# A minibinder against a DUF3822 domain-containing protein

The target is a DUF3822 domain-containing protein from Sunxiuqinia, possibly a single domain of it.

Target sequence: MQHLLLVDETFDLNFTQEYHLSIQFSLDGFSFCIRDGLQNKYIYLFHKEFSGNPKFLHRKLKDIYSEFDILDADFKTTRIIYSSPGKMMLLPKSFAEEQAGQAIYQLNLDLADDEELSFLPVAAYDQVLLTAVPRKVKRFLNDKHPGILIQNELELLLNKSVRQTSTQPVLNAHLYRNQLTLTLLDQRAIRFCNSFKYRNDNDLLYYILNVLQSEQIDGPAIQLSGRVNKRYPIYHQLRQYFKNVTIIQLNSDVYYSYLFDQLPDARFVNLLNE

Starting binder, 77 residues: MKEEIEKLLKKAIKYVEEQGDDEESKKIVEVLKDIFESVKKGKKKKFEKFLKKLKKVIKKNGLFRFLFYIIKFFRQF

Predicted structure:
Amino acid sequence: MQHLLLVDETFDLNFTQEYHLSIQFSLDGFSFCIRDGLQNKYIYLFHKEFSGNPKFLHRKLKDIYSEFDILDADFKTTRIIYSSPGKMMLLPKSFAEEQAGQAIYQLNLDLADDEELSFLPVAAYDQVLLTAVPRKVKRFLNDKHPGILIQNELELLLNKSVRQTSTQPVLNAHLYRNQLTLTLLDQRAIRFCNSFKYRNDNDLLYYILNVLQSEQIDGPAIQLSGRVNKRYPIYHQLRQYFKNVTIIQLNSDVYYSYLFDQLPDARFVNLLNE
Amino acid sequence: MKEEIEKLLKKAIKYVEEQGDDEESKKIVEVLKDIFESVKKGKKKKFEKFLKKLKKVIKKNGLFRFLFYIIKFFRQF
Repeated sequence: MQHLLLVDETFDLNFTQEYHLSIQFSLDGFSFCIRDGLQNKYIYLFHKEFSGNPKFLHRKLKDIYSEFDILDADFKTTRIIYSSPGKMMLLPKSFAEEQAGQAIYQLNLDLADDEELSFLPVAAYDQVLLTAVPRKVKRFLNDKHPGILIQNELELLLNKSVRQTSTQPVLNAHLYRNQLTLTLLDQRAIRFCNSFKYRNDNDLLYYILNVLQSEQIDGPAIQLSGRVNKRYPIYHQLRQYFKNVTIIQLNSDVYYSYLFDQLPDARFVNLLNE
Repeated sequence: MKEEIEKLLKKAIKYVEEQGDDEESKKIVEVLKDIFESVKKGKKKKFEKFLKKLKKVIKKNGLFRFLFYIIKFFRQF
């Protein structure tokens, strides 16, 4: 899916002050959605896939903002979510002071000259998520949305996980185009969190089984998210090994335009779940 | 550099002691204390020995896996 635009018939440019804008971007693409606060309903979804060199990400964002005047409107709230697999590190809060955290990050991961380090609290786990953000992207987004704080998809996933009451270990496998982020939650703690490049379903299965074996996990719940649905081979392959394999679902406490019934997989669930 | 490493080691020891009192946590604390003493006394050969031991001990404890990131900082000693 290279391009998607779904606009509900109830969308009205004059009512953006009642609407909630959510933006999600990565090296792989850009999406935004609009929720009408009065209807408690998602009424707008845009998605565009990127190809080419990721160091031009700020230009791609600039072009999209030029194409969509709605992004410059006054919304009731605006949030921006960055997905940064392979550029992330979790540290306990006491080790994530700005100078010390940056030193630890740079010894383990590359921080390019045009990137700056973001520190995002994951307070429920006494952790801080450190991630690299392109400086020109951050500047552009702050110019368009003064004072905006760029959140991270992993931060949001972890913050929502505290609402889980499950006693069994939960492994979330989030699928991007060519990267997999694995998050293992057990006994209300983060046991594992890392990203891996993958080429095929055998790689996906290998990483999932390897993490569970390495952490000596018995009887996990496997939660799939991202570029996956029940027709994907990886879903069926995992069900051969595990009794509890699920795909993240849209929030049942909000409404969605009927146009959203055509969504291809779970890649928008985190965006559509404010 | 030595002072910064000692400070970080003290933080790590305190953190592991606060998070658990099981046998694996006690082993990690013991090795971190050995590393701290070797840094304090300038015993680089013992320092490297205990760093290797730390890596083996933390591989099976996900709560303290973050120490792998910090080991590279210790190696600047």

The site combines helical target residues, including Phe95, Ile104, Leu107, Asn108 and Glu215, with strand residues such as Met89, Leu91, Pro92 and Phe192. The binder faces it with helices 1 and 4. All structures and outcomes here are computed predictions, and none is measured in an assay.

Each design modifies the best binder so far, called the reference, and is compared with it.

## Helix 1 and the target's Phe95

The first design changes binder Ala12 to Ser in helix 1, where the alanine rests against target Phe95. The predicted interaction gains strength, and this design becomes the reference. Serine keeps the same contact, adding a hydroxyl with little bulk. No hydrogen bond to the target appears, so the contacts leave the gain unexplained.

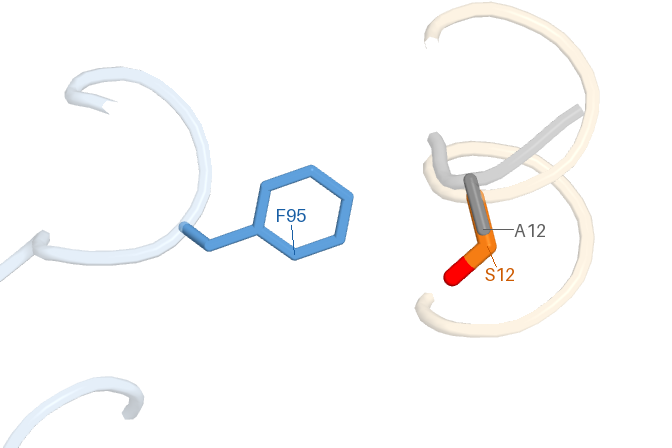
Ala12 to Ser beside target Phe95, with the old side chain gray, the new one orange and target residues blue. Here and below, any dashes link polar atoms that lie close in one sampled model; the text counts only contacts that most of the models share.

## Both contact helices and the loop before helix 4

The next design combines Gly62 to Glu with Tyr69 to Ile. The loop glycine grazes target Ile190, Arg191 and Glu215. Tyr69, in helix 4, packs against target Met89 and Asn108, with a backbone hydrogen bond to the latter. The predicted consequence for complex formation is a large loss, and the reference stays. No reliable pose emerges. Glutamate may repel target Glu215, or isoleucine, branched close to the backbone, may fit poorly.

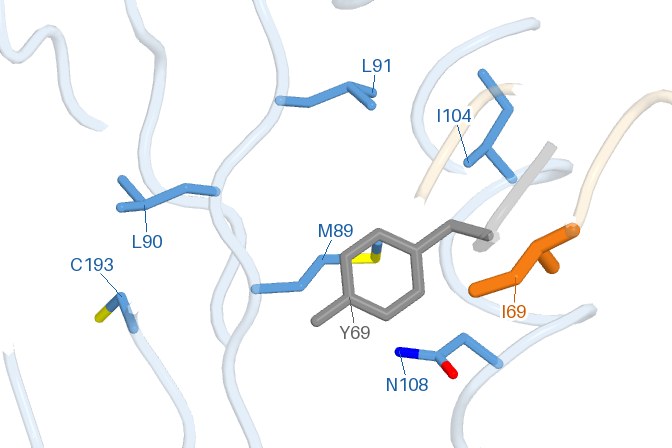
Tyr69 to Ile near target Met89, Leu91 and Asn108.

In helix 1, Lys11 goes to Phe and Tyr15 to Met. In the starting complex, the lysine hydrogen-bonds to the backbone of target Ser94, lies against Phe95 and forms a salt bridge with Glu97, while the tyrosine covers target Pro92 and Phe95. Together the changes likely make a much looser binder, and both are dropped. The binder's placement becomes uncertain. Phenylalanine cannot supply lysine's polar bonds and methionine lacks a flat ring, so either could be responsible.

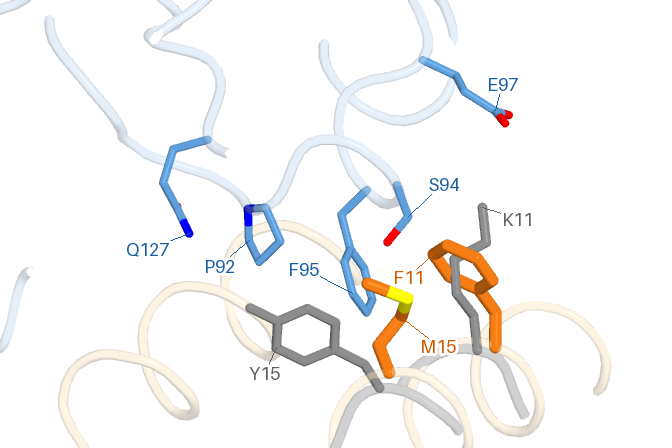
Lys11 to Phe and Tyr15 to Met, overlaid on the earlier pose near target Pro92, Ser94, Phe95 and Glu97.

Tyr69 to Pro is paired with Gln76 to Leu, both in helix 4. The tyrosine meets target Met89 and Asn108, and the glutamine touches target Leu107. The modelled interface is far less stable, so the reference is unchanged. There is no dependable pose to inspect. Proline lacks a backbone NH and may distort the helix here, although the leucine could also contribute.

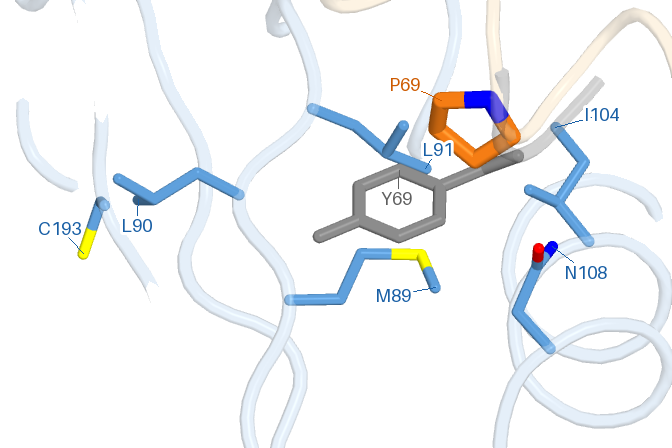
Tyr69 to Pro near target Met89, Leu91 and Asn108.

Gln76 to Leu now comes with Gly62 to Ser, altering the contact with target Leu107 and the loop beside target Ile190, Arg191 and Glu215. What follows for predicted binding is severe impairment, and neither change is kept. Again the pose is unresolved. The loop may need glycine's backbone freedom, or position 76 may suit glutamine better. Each change also shares a position with an earlier loss, so the blame remains open.

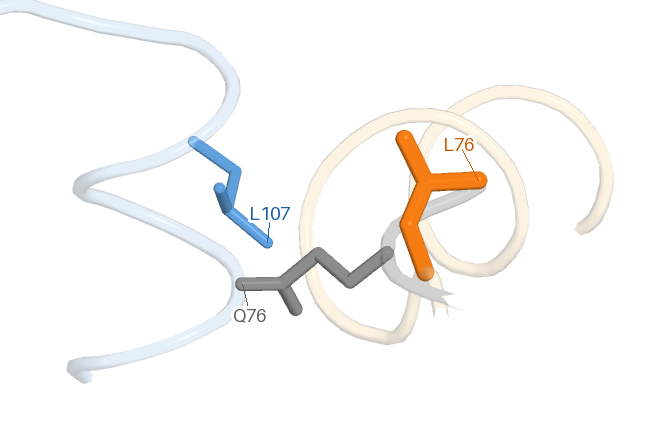
Gln76 to Leu, overlaid on the earlier pose beside target Leu107.

Leu8 goes to Met in helix 1, and Lys72 to Pro in helix 4. The leucine packs against target Phe95 and the lysine against target Leu107. With these changes the binder is predicted to bind better, and it becomes the reference, retaining Ser12. Both new residues keep the same partners. Flexible methionine may adapt well to the aromatic ring, and proline removes a charge beside a hydrophobic residue, apparently tolerated near the helix's end. Neither can be credited alone.

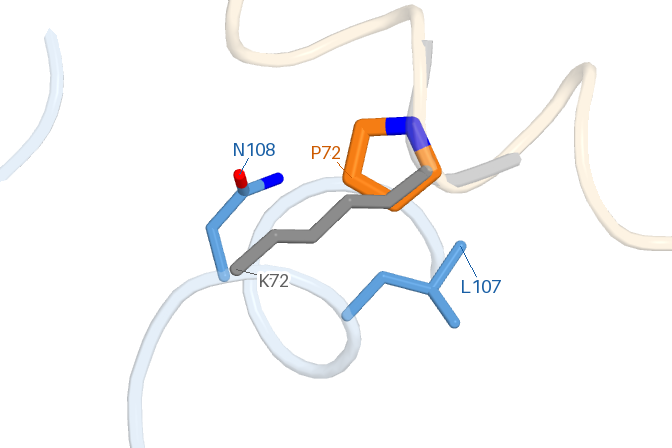
Lys72 to Pro beside target Leu107 and Asn108.

Lys14 to Ala accompanies Tyr69 to Leu. The helix 1 lysine has no lasting target contact, while Tyr69 now packs against target Met89, Leu91 and Asn108. The predicted interaction keeps about the same strength, and the reference stands. Ala14 stays out of contact, and Leu69 preserves the packing and the backbone hydrogen bond to target Asn108. Binder Asn61 gains contact with target Phe192, while binder Pro72 loses target Leu107. Leucine seems to offer enough hydrophobic surface to replace the ring.

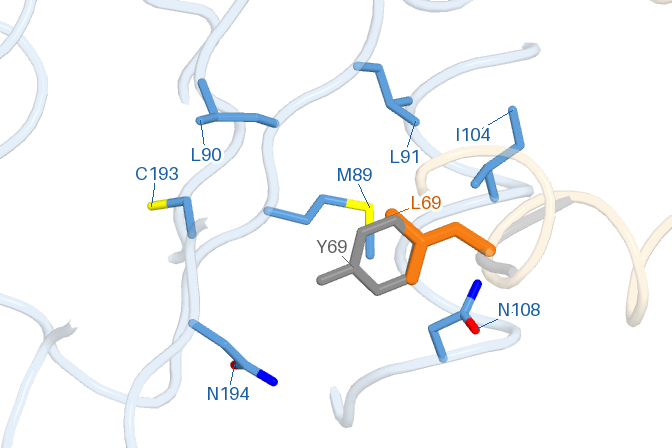
Tyr69 to Leu among target Met89, Leu91, Ile104 and Asn108.

At opposite ends of helix 4, Arg65 goes to Phe and Gln76 to Lys. The arginine lies against target Phe192 and forms a salt bridge with Glu215, and the glutamine touches target Leu107. Computed complex formation suffers a large loss, so both changes are discarded. Phe65 still meets target Phe192 and Lys76 still meets target Leu107, but the salt bridge is gone. That is a plausible cause, as is the new charge beside a leucine.

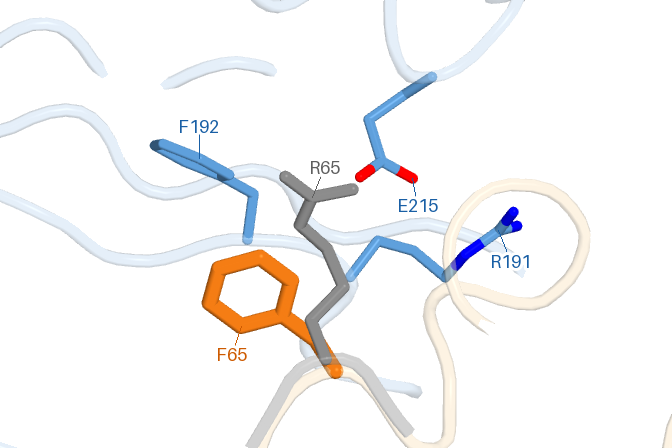
Arg65 to Phe near target Arg191, Phe192 and Glu215.

The next design changes Tyr15 to His and Phe66 to Tyr. These rings, from helices 1 and 4, both pack against target Pro92 and Phe95. The result is likely a much looser binder, and the reference holds. No convincing pose is found. Histidine is smaller and more polar than tyrosine, and Tyr66 adds a hydroxyl, so either may suit this hydrophobic patch poorly.

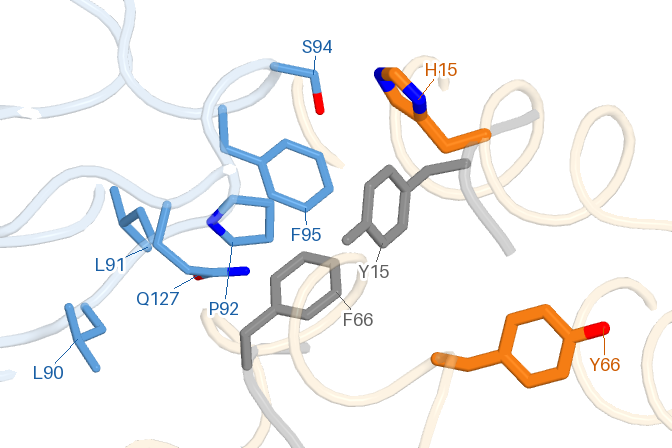
Tyr15 to His and Phe66 to Tyr around target Pro92 and Phe95.

## Helix 2, away from the site

Binder Asp34, which has no persistent target contact, goes to Asn. The modelled interface is about as stable as before, and the change is not carried forward. Asparagine makes no steady contact either, so this charge probably matters little to the interface.

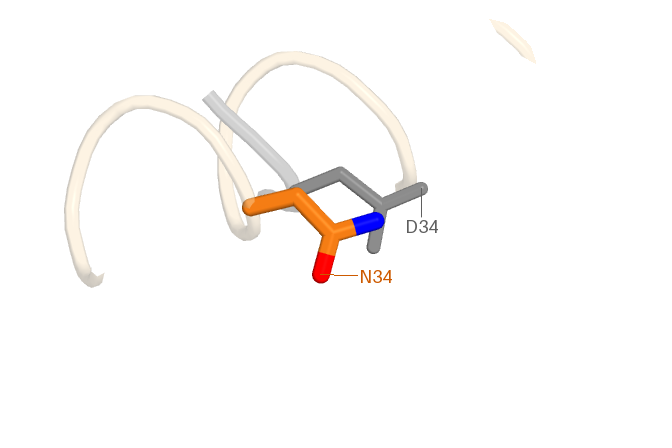
Asp34 to Asn, with no target residue close enough to be drawn.

## The packing faces of helices 4 and 1

Ile70 goes to Val in helix 4. In the reference, this isoleucine packs against target Ile104. Predicted binding is severely impaired, and Ile70 stays. The binder no longer has a well-defined pose. Valine is just one carbon shorter, and as the only change it suggests that isoleucine's full reach is needed for packing, against the target or within the binder.

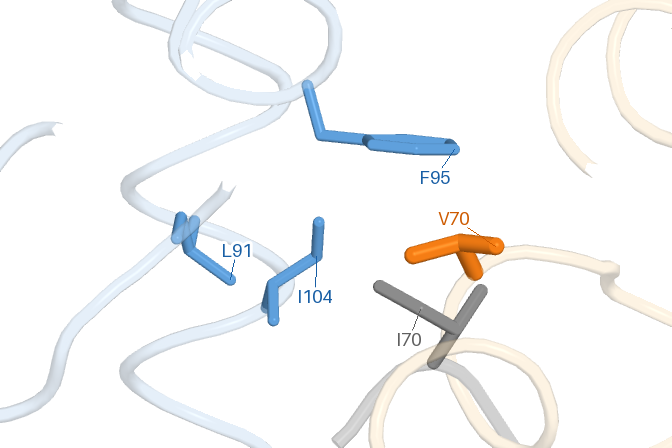
Ile70 to Val near target Leu91, Phe95 and Ile104.

Glu3 to Gly is combined with Tyr69 to Lys. The helix 1 glutamate has no steady target contact, whereas the tyrosine sits against target Met89, Leu91 and Asn108. This binder is expected to bind far worse and is set aside. Its pose cannot be trusted. A charge in the largely hydrophobic space that accepts tyrosine or leucine is the likelier cause, though glycine could also weaken helix 1.

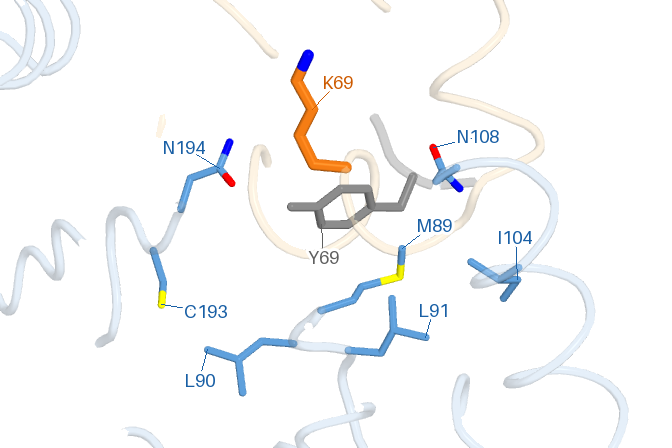
Tyr69 to Lys, overlaid on the earlier pose near target Met89, Leu91 and Asn108.

Ser12 goes to Ile and Lys59 to Ser. Ser12 touches target Phe95, while Lys59, in helix 3, makes no lasting contact. The predicted interaction loses strength, and the reference remains. Ile12 still meets target Phe95, and Ser59 brushes target Ser214. Binder Lys11 gains packing against target Ser94, and binder Gly62 a backbone hydrogen bond to target Glu215. Target Leu91 exchanges binder Tyr69 for Phe66. The bulkier isoleucine may nudge the helices out of place, though its effect is not isolated.

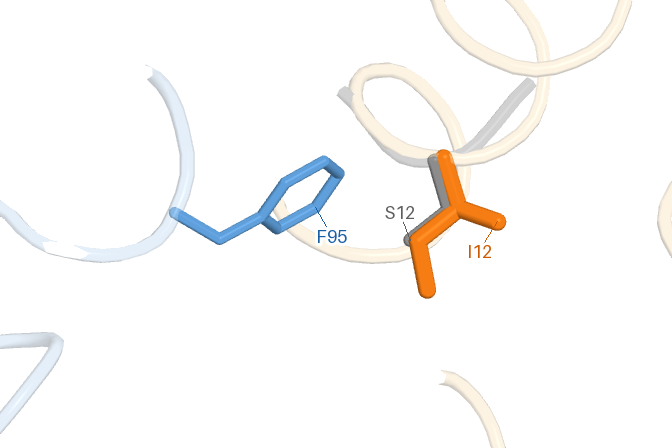
Ser12 to Ile beside target Phe95.

Tyr69 to Leu is tried alone, replacing the ring that contacts target Met89, Leu91 and Asn108. The prediction shows essentially no difference in complex formation, so the reference keeps tyrosine. Leucine retains those contacts and the backbone hydrogen bond, while binder Pro72 again loses target Leu107. This supports the inference that position 69 needs well-fitting hydrophobic bulk more than an aromatic ring or hydroxyl.

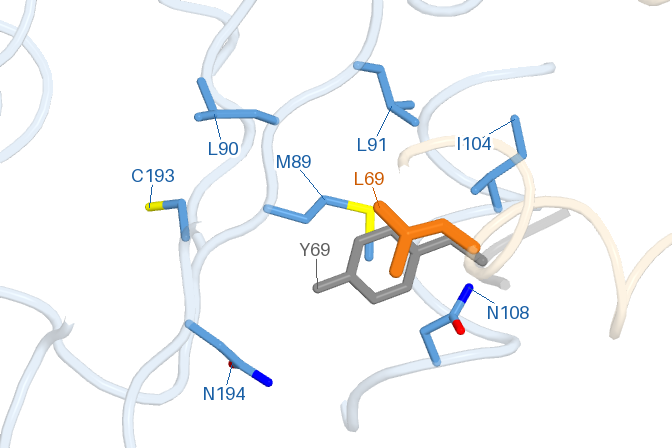
Tyr69 to Leu among target Met89, Leu91, Ile104 and Asn108.

Ser12 to Ile is paired with Pro72 to Phe, replacing residues that touch target Phe95 and Leu107, respectively. The changes likely make a far looser binder, and neither is adopted. No credible pose remains. Both add bulk at the interface, and crowding at position 12 would fit the earlier isoleucine design, but the phenylalanine's share is unknown.

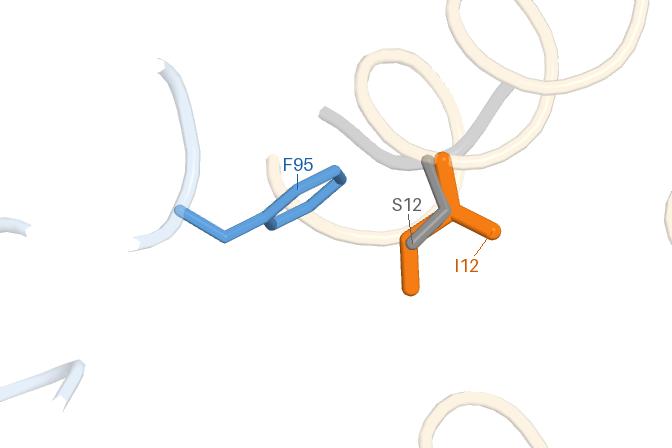
Ser12 to Ile next to target Phe95.

## The whole interface

The best design carries Leu8 to Met, Ala12 to Ser and Lys72 to Pro. It is predicted to bind far better than the starting binder, with a confidently modelled interface.

Final sequence: MKEEIEKMLKKSIKYVEEQGDDEESKKIVEVLKDIFESVKKGKKKKFEKFLKKLKKVIKKNGLFRFLFYIIPFFRQF

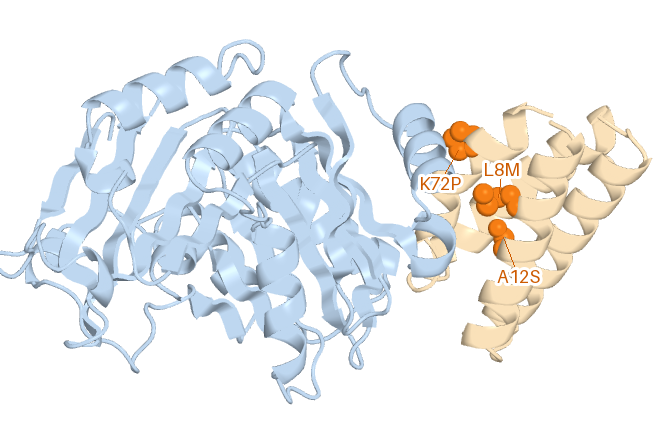
The final complex, with the target pale blue, the binder pale orange and the side chains that differ from the start as orange spheres.

The predictions favor close packing around target Phe95 by binder Met8, Lys11, a small residue such as serine at 12, and the rings of Tyr15 and Phe66. Those rings also cover target Pro92. Along helix 4, they favor tyrosine or leucine at 69 against target Met89, Leu91 and Asn108, and isoleucine at 70 against target Ile104. Binder Pro72, Phe73 and Gln76 meet target Leu107. The preferred design also keeps polar links from binder Lys11 to the backbone of target Ser94, and from binder Arg65 to target Glu215.

The clearest change to avoid is shortening Ile70 to valine. On the less certain evidence of paired changes, the predictions also disfavor bulk at 12, a large ring at 72, more polar rings at 15 and 66, isoleucine, proline or lysine at 69, and replacing Lys11, Gly62, Arg65 or Gln76. Hydrophobic side chains appear to suit this target only where their size and shape fit.